User: What surface does this nanobody cover on the phage gp6-like head-tail connector protein of Peptoanaerobacter stomatis?

Target: MFKVDYSYYKNEYGGKLSEGEFRPLCISACSLVDMYTFNRIKSDNVIDEVKNAVCELVDFINARTDEKIISSEKIGQGSVTYDTKYEKSLDNSAYDIVRKHLIHTGLMYRGK

Starting nanobody: EVQLVESGGGLVQAGGSLRLSCVASGIIISLRYMAWYRQPPGNERDWVATIFGERTYYADSVKGRFTVSRDNAKNTLYLQMNSLEPEDTATYYCWDLDKAIWGQGTLVTVSS

Predicted starting complex, target first:
Amino acid sequence: MFKVDYSYYKNEYGGKLSEGEFRPLCISACSLVDMYTFNRIKSDNVIDEVKNAVCELVDFINARTDEKIISSEKIGQGSVTYDTKYEKSLDNSAYDIVRKHLIHTGLMYRGK
Amino acid sequence: EVQLVESGGGLVQAGGSLRLSCVASGIIISLRYMAWYRQPPGNERDWVATIFGERTYYADSVKGRFTVSRDNAKNTLYLQMNSLEPEDTATYYCWDLDKAIWGQGTLVTVSS
């Protein structure tokens, strides 16, 4: 799994999370990028567009945690159905974030 | 307490098949982002496959040979590996994005 440094998130991207908050979210963001890029990102070649996608995903996942809590409180008894909508929203929104940064890099190409 | 426990690894000859299992406890895996990663000896963990909602995604290196699936009744994630090659030799890990948690891994060795 490739990595993005906290120094890049804070100093280059301008992120607001602490290092303790950033580190676990970064792993999840990298996993999403791996999925949408079909494992094409290697640790020795992490371009700035990938770093920026990961940083935006970190902030998105962080905000999403609050959204998930609020959503669970609103439904309660319908948790299975709501979890479906919540997970679809993650997939759609995370894909849009990754595509915004990486669509022109060839890393997301689905062909043979 | 959230736990992921992988099993089903072993020694297999090239061209063979193996089915890995990941039993989850403390979470319900239905519709969640669940992924398989692998770590070849002396290398970093590489993304292999993800099941996310009703969608499946595969690394270029395993597409057409591996199938990820889940059994919600057993709360278990599967990786069916066919046409195994020596480069598939690795410790295979189950990953849950929302909890940011790894299993302990199961070793797969593919001999030529």

Expert: It covers the target's helical stretch from I27 to Y36, the adjoining loop, M1, K68 and a helical patch from T84 to D91. Numbering runs sequentially along each chain, without an antibody scheme. All structures and effects on binding here are computed, not measured.

User: With that nanobody as the working design, is T50M/Y58S likely to gain or lose affinity?

Expert: It is predicted to lose a great deal. In CDR2, binder T50 rests against target M35, while binder Y58 grazes target F38. The variant finds no reliable placement. A longer side chain at 50 may crowd the methionine, though either mutation could be responsible.

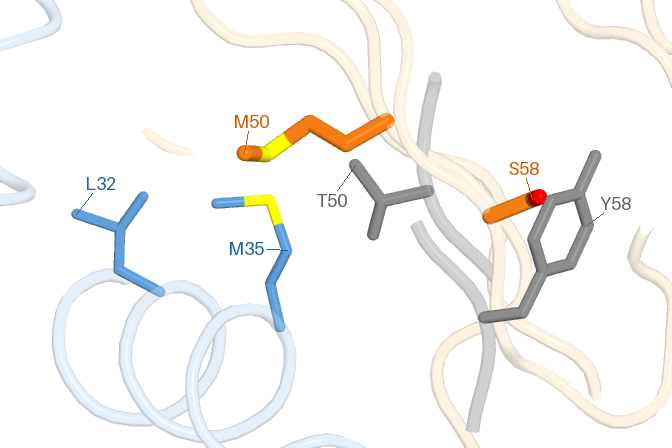
T50M/Y58S near target L32 and M35, with old side chains gray, new ones orange and target residues blue. In every panel, a dashed line is a polar contact in that particular model; a bond that most other predictions lack is treated as absent in the text.

User: Does R55Y/D98T improve binding?

Expert: No, predicted binding is far worse. Binder R55 in CDR2 forms a salt bridge with target D91, as does binder D98 in CDR3 with target K68. Both replacements are uncharged, but with no dependable model of the complex, it is unclear whether either lost bridge is the cause.

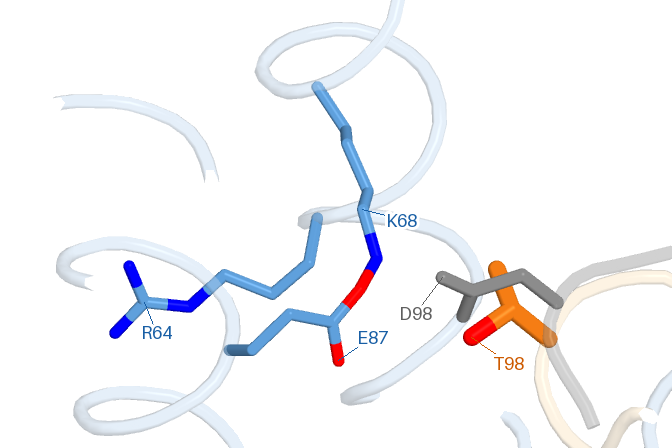
D98T with target R64, K68 and E87.

User: Give me a call on Y33A/L97V: keep, cut or indifferent?

Expert: Cut; modelled binding worsens sharply. Binder Y33 in CDR1 hydrogen-bonds to target S31, including its backbone, and lies against S31, L32 and M35. Alanine holds none of this. In CDR3, V97 retains leucine's backbone bond to target S28 and its contact with L32, but stops packing against S28. Both smaller side chains probably leave this helix poorly covered.

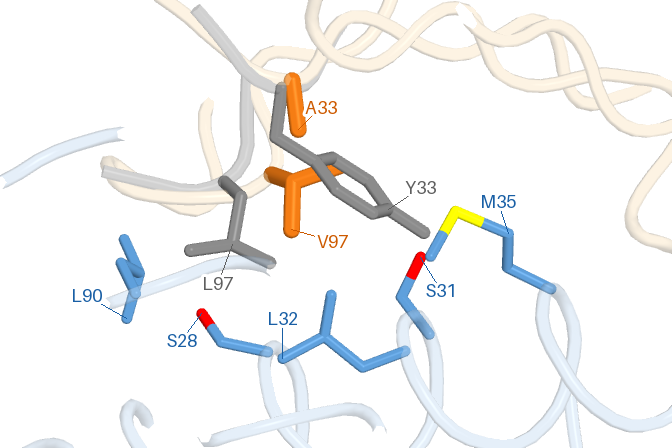
Y33A/L97V with target S28, S31, L32 and M35.

User: Can L31I/T50L/Y58D be regarded as beneficial?

Expert: No, it is predicted to be highly detrimental. Binder L31 in CDR1 normally leans on target T84, but this variant has no trustworthy pose. It again enlarges the residue beside target M35 and removes the ring near target F38, so those two effects remain entangled.

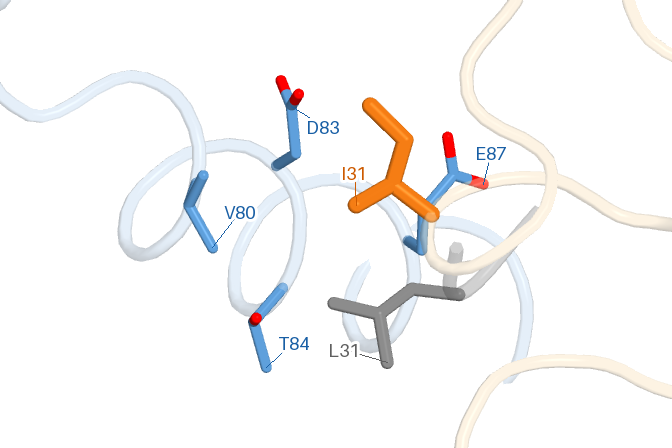
L31I, overlaid on the working design's pose, with target V80, D83, T84 and E87.

User: How does R55T/Y57N/L97G alter the interaction?

Expert: The predicted interaction is greatly diminished, with no convincing arrangement of the partners. Besides the bridge to target D91, the binder gives up the CDR2 ring of Y57, which covers target M35 and Y36, and the leucine against target S28 and L32. Losing so much nonpolar surface is a plausible cause.

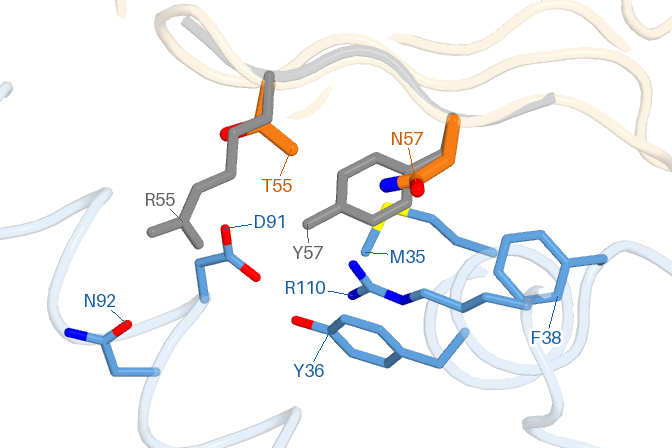
R55T/Y57N, superposed on the working design's pose, with target M35, Y36 and D91.

User: Is L31N/F52N/R55L likely to gain or lose affinity?

Expert: A large loss is expected. Binder F52 in CDR2 nestles among target M35, E87, L90 and D91, whereas asparagine offers only a hydrogen bond to D91. Binder N31 lets go of target T84, and L55 merely brushes target D91. A small polar group seems a poor substitute for the ring, though the other mutations may contribute.

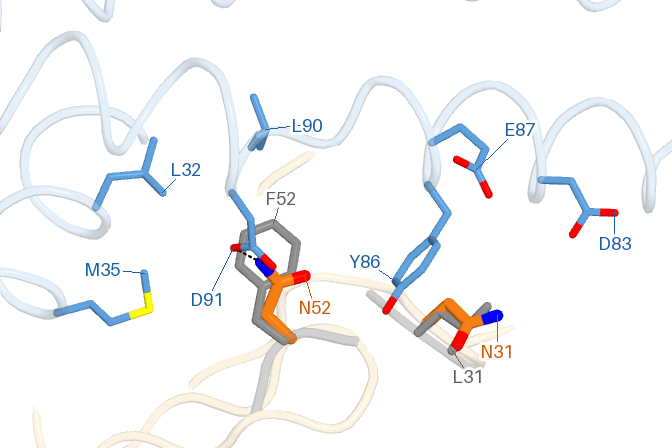
L31N/F52N with target M35, E87, L90 and D91.

User: Does Y33R/F52Y/Y57N improve binding?

Expert: No, it is predicted to make binding much worse. All three original binder rings touch target M35. One becomes charged, one gains a hydroxyl and one becomes a small amide. No credible pose emerges, so tyrosine at 52 cannot be judged separately.

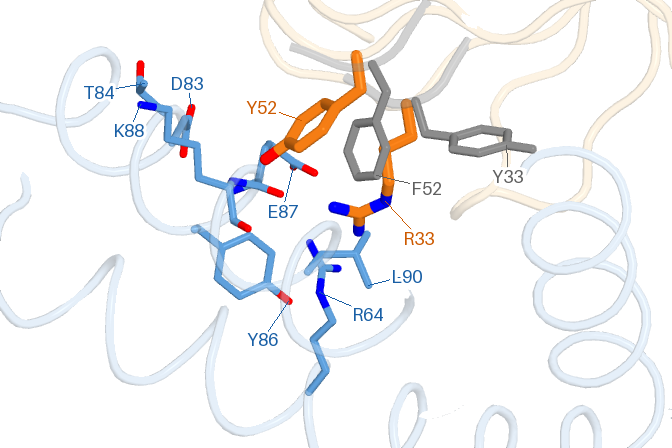
Y33R/F52Y, placed on the working design's pose, with target Y86, E87 and L90.

User: Keep, cut or indifferent on F52K/D98W?

Expert: Cut; computed binding falls steeply. Binder K52 trades the ring's packing for a salt bridge with target D91. Binder W98 leaves target K68 for the nonpolar F60, I61, L90 and A94. The nanobody shifts, and its Y33 loses target S31. The new contacts apparently fail to repay that displacement.

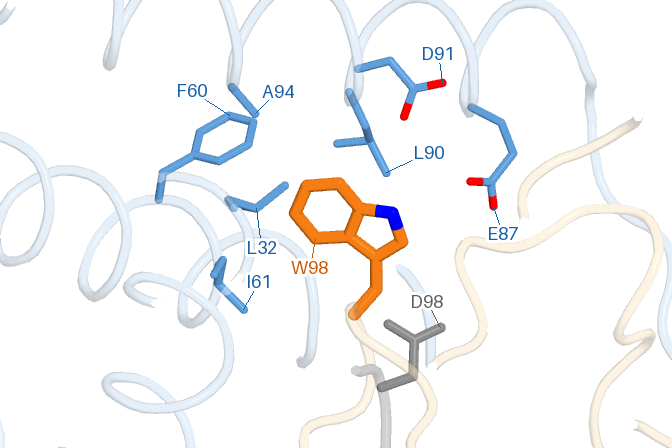
D98W with target F60, I61, L90 and A94.

User: Is Y33F/D98Y beneficial?

Expert: No, it is strongly detrimental in the predictions. Lacking the hydroxyl, binder F33 cannot make the bonds to target S31 and instead contacts L32, M35 and D91. Binder Y98 abandons target K68 for I61 and L90, and binder F52 slips off target M35. Extra hydrophobic contact seems not to replace the polar attachments.

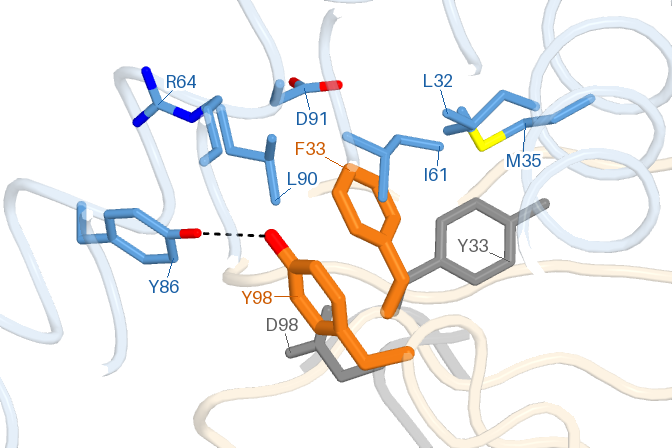
Y33F/D98Y with target L32, M35, I61, L90 and D91.

User: What does Y33F/R55S do to the interaction?

Expert: It diminishes the modelled interaction. Binder F33 loses target S31 and L32, lying against M35 and D91. Binder S55 has no lasting contact, although binder Y57 picks up a hydrogen bond to target D91. Binder F52 again leaves target M35, suggesting that the hydroxyl at 33 helps align neighbouring rings.

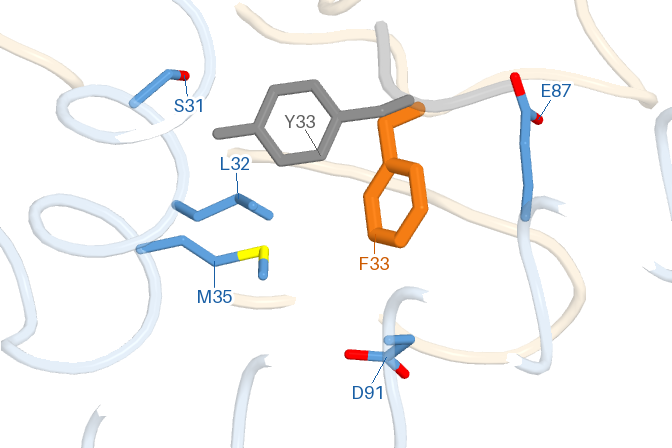
Y33F with target S31, L32, M35 and D91.

User: Would F52R/Y57H gain or lose affinity?

Expert: It is expected to lose heavily, and no well-defined complex forms. Arginine could in principle pair with target E87 or D91, but both mutations put more polar groups where binder rings cover target M35. That probably suits the methionine poorly.

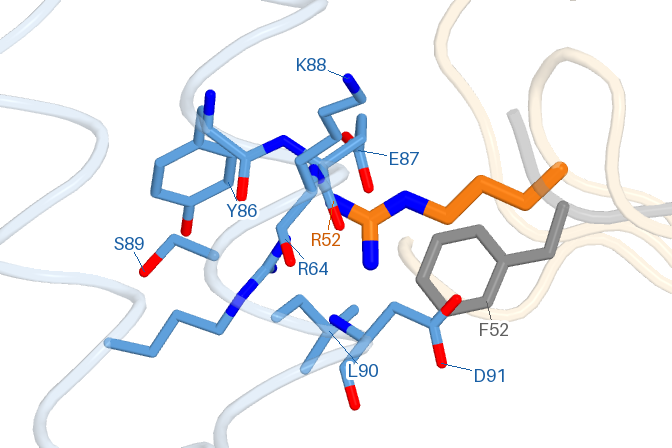
F52R, overlaid on the working design's pose, with target E87, L90 and D91.

User: Does L31Y/F52W improve binding?

Expert: Yes, predicted binding improves, and this becomes the working design. Binder W52 keeps target M35, L90 and D91, reaches L32 and hydrogen-bonds to E87. Tryptophan's broad ring and NH group suit a nonpolar patch with an acidic edge. Binder Y31 only skims target V80, T84 and E87, so W52 looks the likelier contributor, though neither is tested alone.

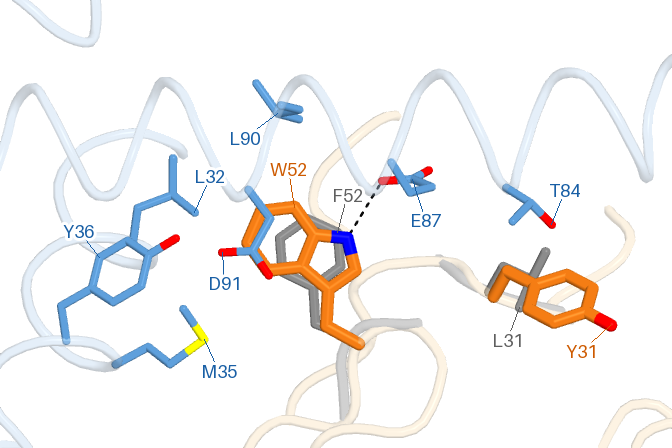
L31Y/F52W with target L32, M35, T84, E87 and L90.

User: What is your call on E54G/R55S/D98Q?

Expert: Keep; binding is predicted to improve, and all three join the working design. Binder position 54 in CDR2 has no stable target contact either way. Binder S55 gives up the salt bridge and just grazes target K88 and D91, so that bridge appears dispensable here. Binder Q98 rests against target K68, which D98 now only brushes. Binder Y31 gains target D83, and binder R32 no longer sits near the like-charged target K68. Easing that repulsion may help, but the credit cannot be divided.

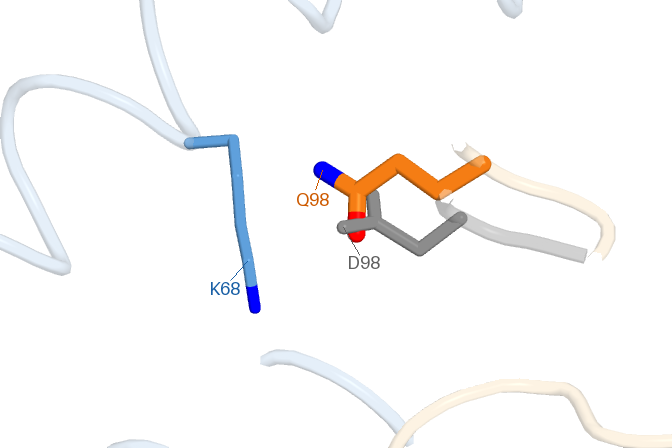
D98Q with target K68.

User: Can Y33R/Y57F be considered beneficial?

Expert: No, it is predicted to be severely detrimental, leaving no reliable pose. Arginine replaces the binder ring fitted against target S31, L32 and M35. Phenylalanine removes the hydroxyl through which binder Y57 now bonds to target D91. Either loss could matter.

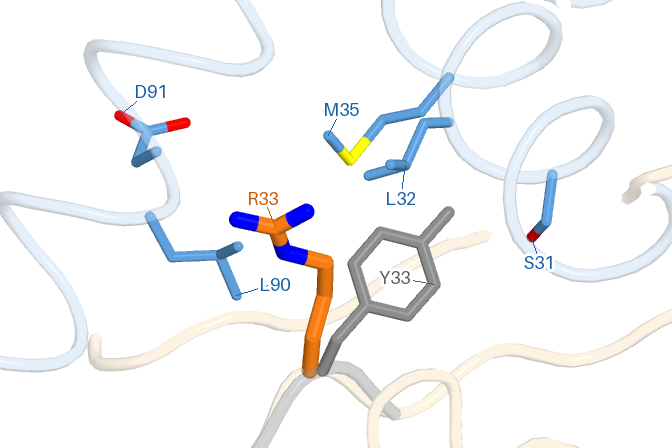
Y33R with target S31, L32 and M35.

User: How does Y33F/Q98I change the interaction?

Expert: The computed interaction is much diminished. The nanobody moves, leaving its F33 faintly touching target E87 instead of holding S31, L32 and M35. Binder I98 loses target K68 and only grazes T65. Both mutations remove polar groups that plausibly keep the loops in register.

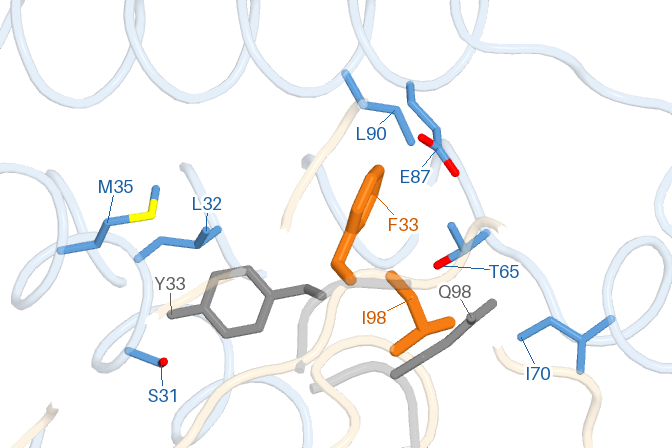
Y33F/Q98I with target S31, L32, M35, T65 and E87.

User: Is R32Q/Y57W likely to gain or lose affinity?

Expert: A large loss is predicted. In CDR1, binder Q32 drops arginine's slight contact with target E87. Binder W57 covers target M35 and Y36 but lacks the bond to D91. Binder Y33, though unchanged, leaves target S31 for L90 and D91. The bulkier ring may disturb that attachment indirectly.

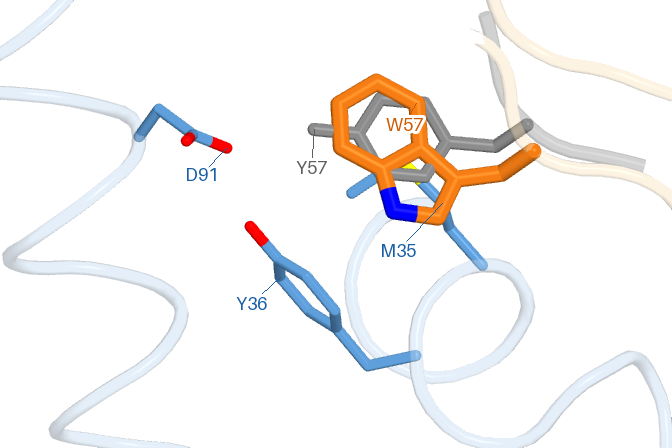
Y57W with target M35, Y36 and D91.

User: Does A59W/Q98D improve binding?

Expert: Yes, modelled binding improves, and both enter the working design. In CDR2, binder A59 hardly reaches target F38 and N39, while tryptophan settles against N39. The restored binder D98 packs against target K68 and forms a salt bridge with it, despite the nearby negative charge of target E87. Binder D46 gains a bridge to target K42, while binder D60 loses one to target R40. Added packing and charge pairing could both help.

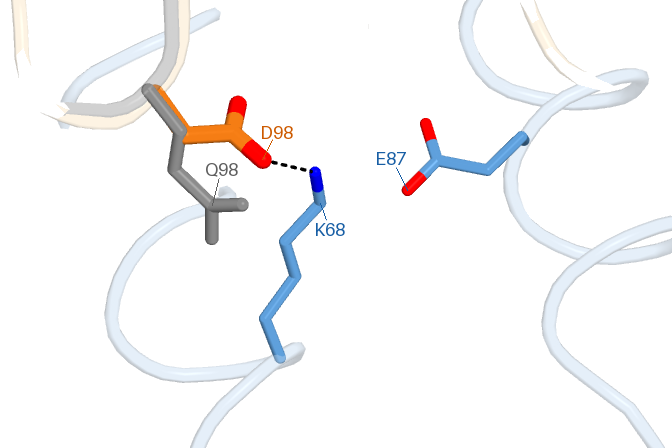
Q98D with target K68 and E87.

User: Keep, cut or indifferent on Y33F/Y57A/Y58H?

Expert: Cut; predicted binding worsens. Binder F33 leaves target S31 and M35, touching L32, E87, L90 and D91. Binder A57 retains target M35 without the bond to D91, and H58 loses tyrosine's faint contacts with target F38 and R110. Binder W52 also loses target L32 and switches its hydrogen bond from E87 to D91. The missing hydroxyls may let the rings drift.

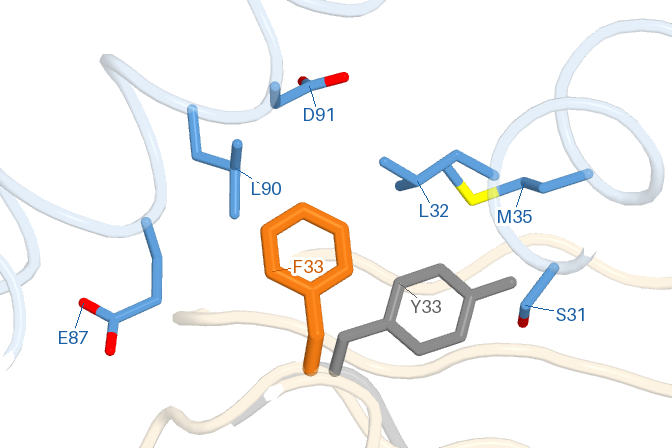
Y33F with target S31, L32, E87, L90 and D91.

User: Which design is best overall?

Expert: The one carrying L31Y/F52W/E54G/R55S/A59W, with D98 back as it began. It is predicted to bind far better than the start, and its modelled interface is confident.

Final nanobody: EVQLVESGGGLVQAGGSLRLSCVASGIIISYRYMAWYRQPPGNERDWVATIWGGSTYYWDSVKGRFTVSRDNAKNTLYLQMNSLEPEDTATYYCWDLDKAIWGQGTLVTVSS

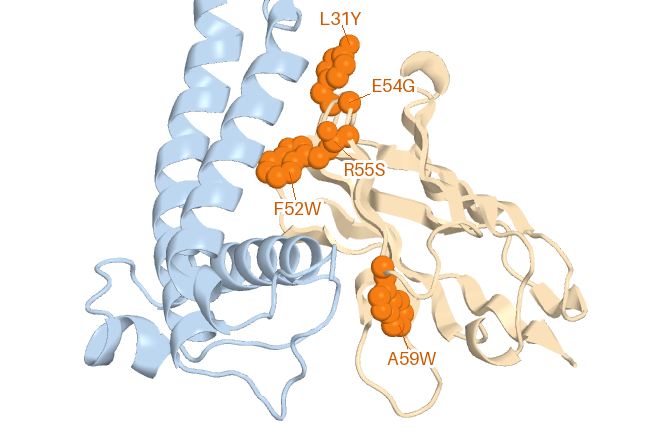
The final complex, with the target pale blue, the binder pale orange and side chains that differ from the start as orange spheres.

User: What does this target want from a binder?

Expert: The predictions favor aromatic cover over target L32 and M35, held in place by hydrogen bonds. Binder position 33 suits tyrosine, whose hydroxyl can reach target S31. Position 52 suits tryptophan, spanning the nonpolar patch and bonding to target E87, and 57 suits tyrosine, linking target M35 and D91. Every variant replacing Y33 or Y57 fares worse, although each carries other mutations.

Around that core, the favored binder has small T50 beside target M35, L97 against target S28 and L32, and aspartate or glutamine at 98 facing target K68. Its Y31 and W59 extend the edges to target D83, T84 and N39. Binder Y37, W47 and W95, never varied, also grip the helix bearing target S31 and M35.

The predictions argue against charged or small polar residues at binder 52, bulky hydrophobic ones at 98, shrinking 97, and enlarging 50 while replacing Y58. Above all, they disfavor changes that pull binder Y33 away from target S31.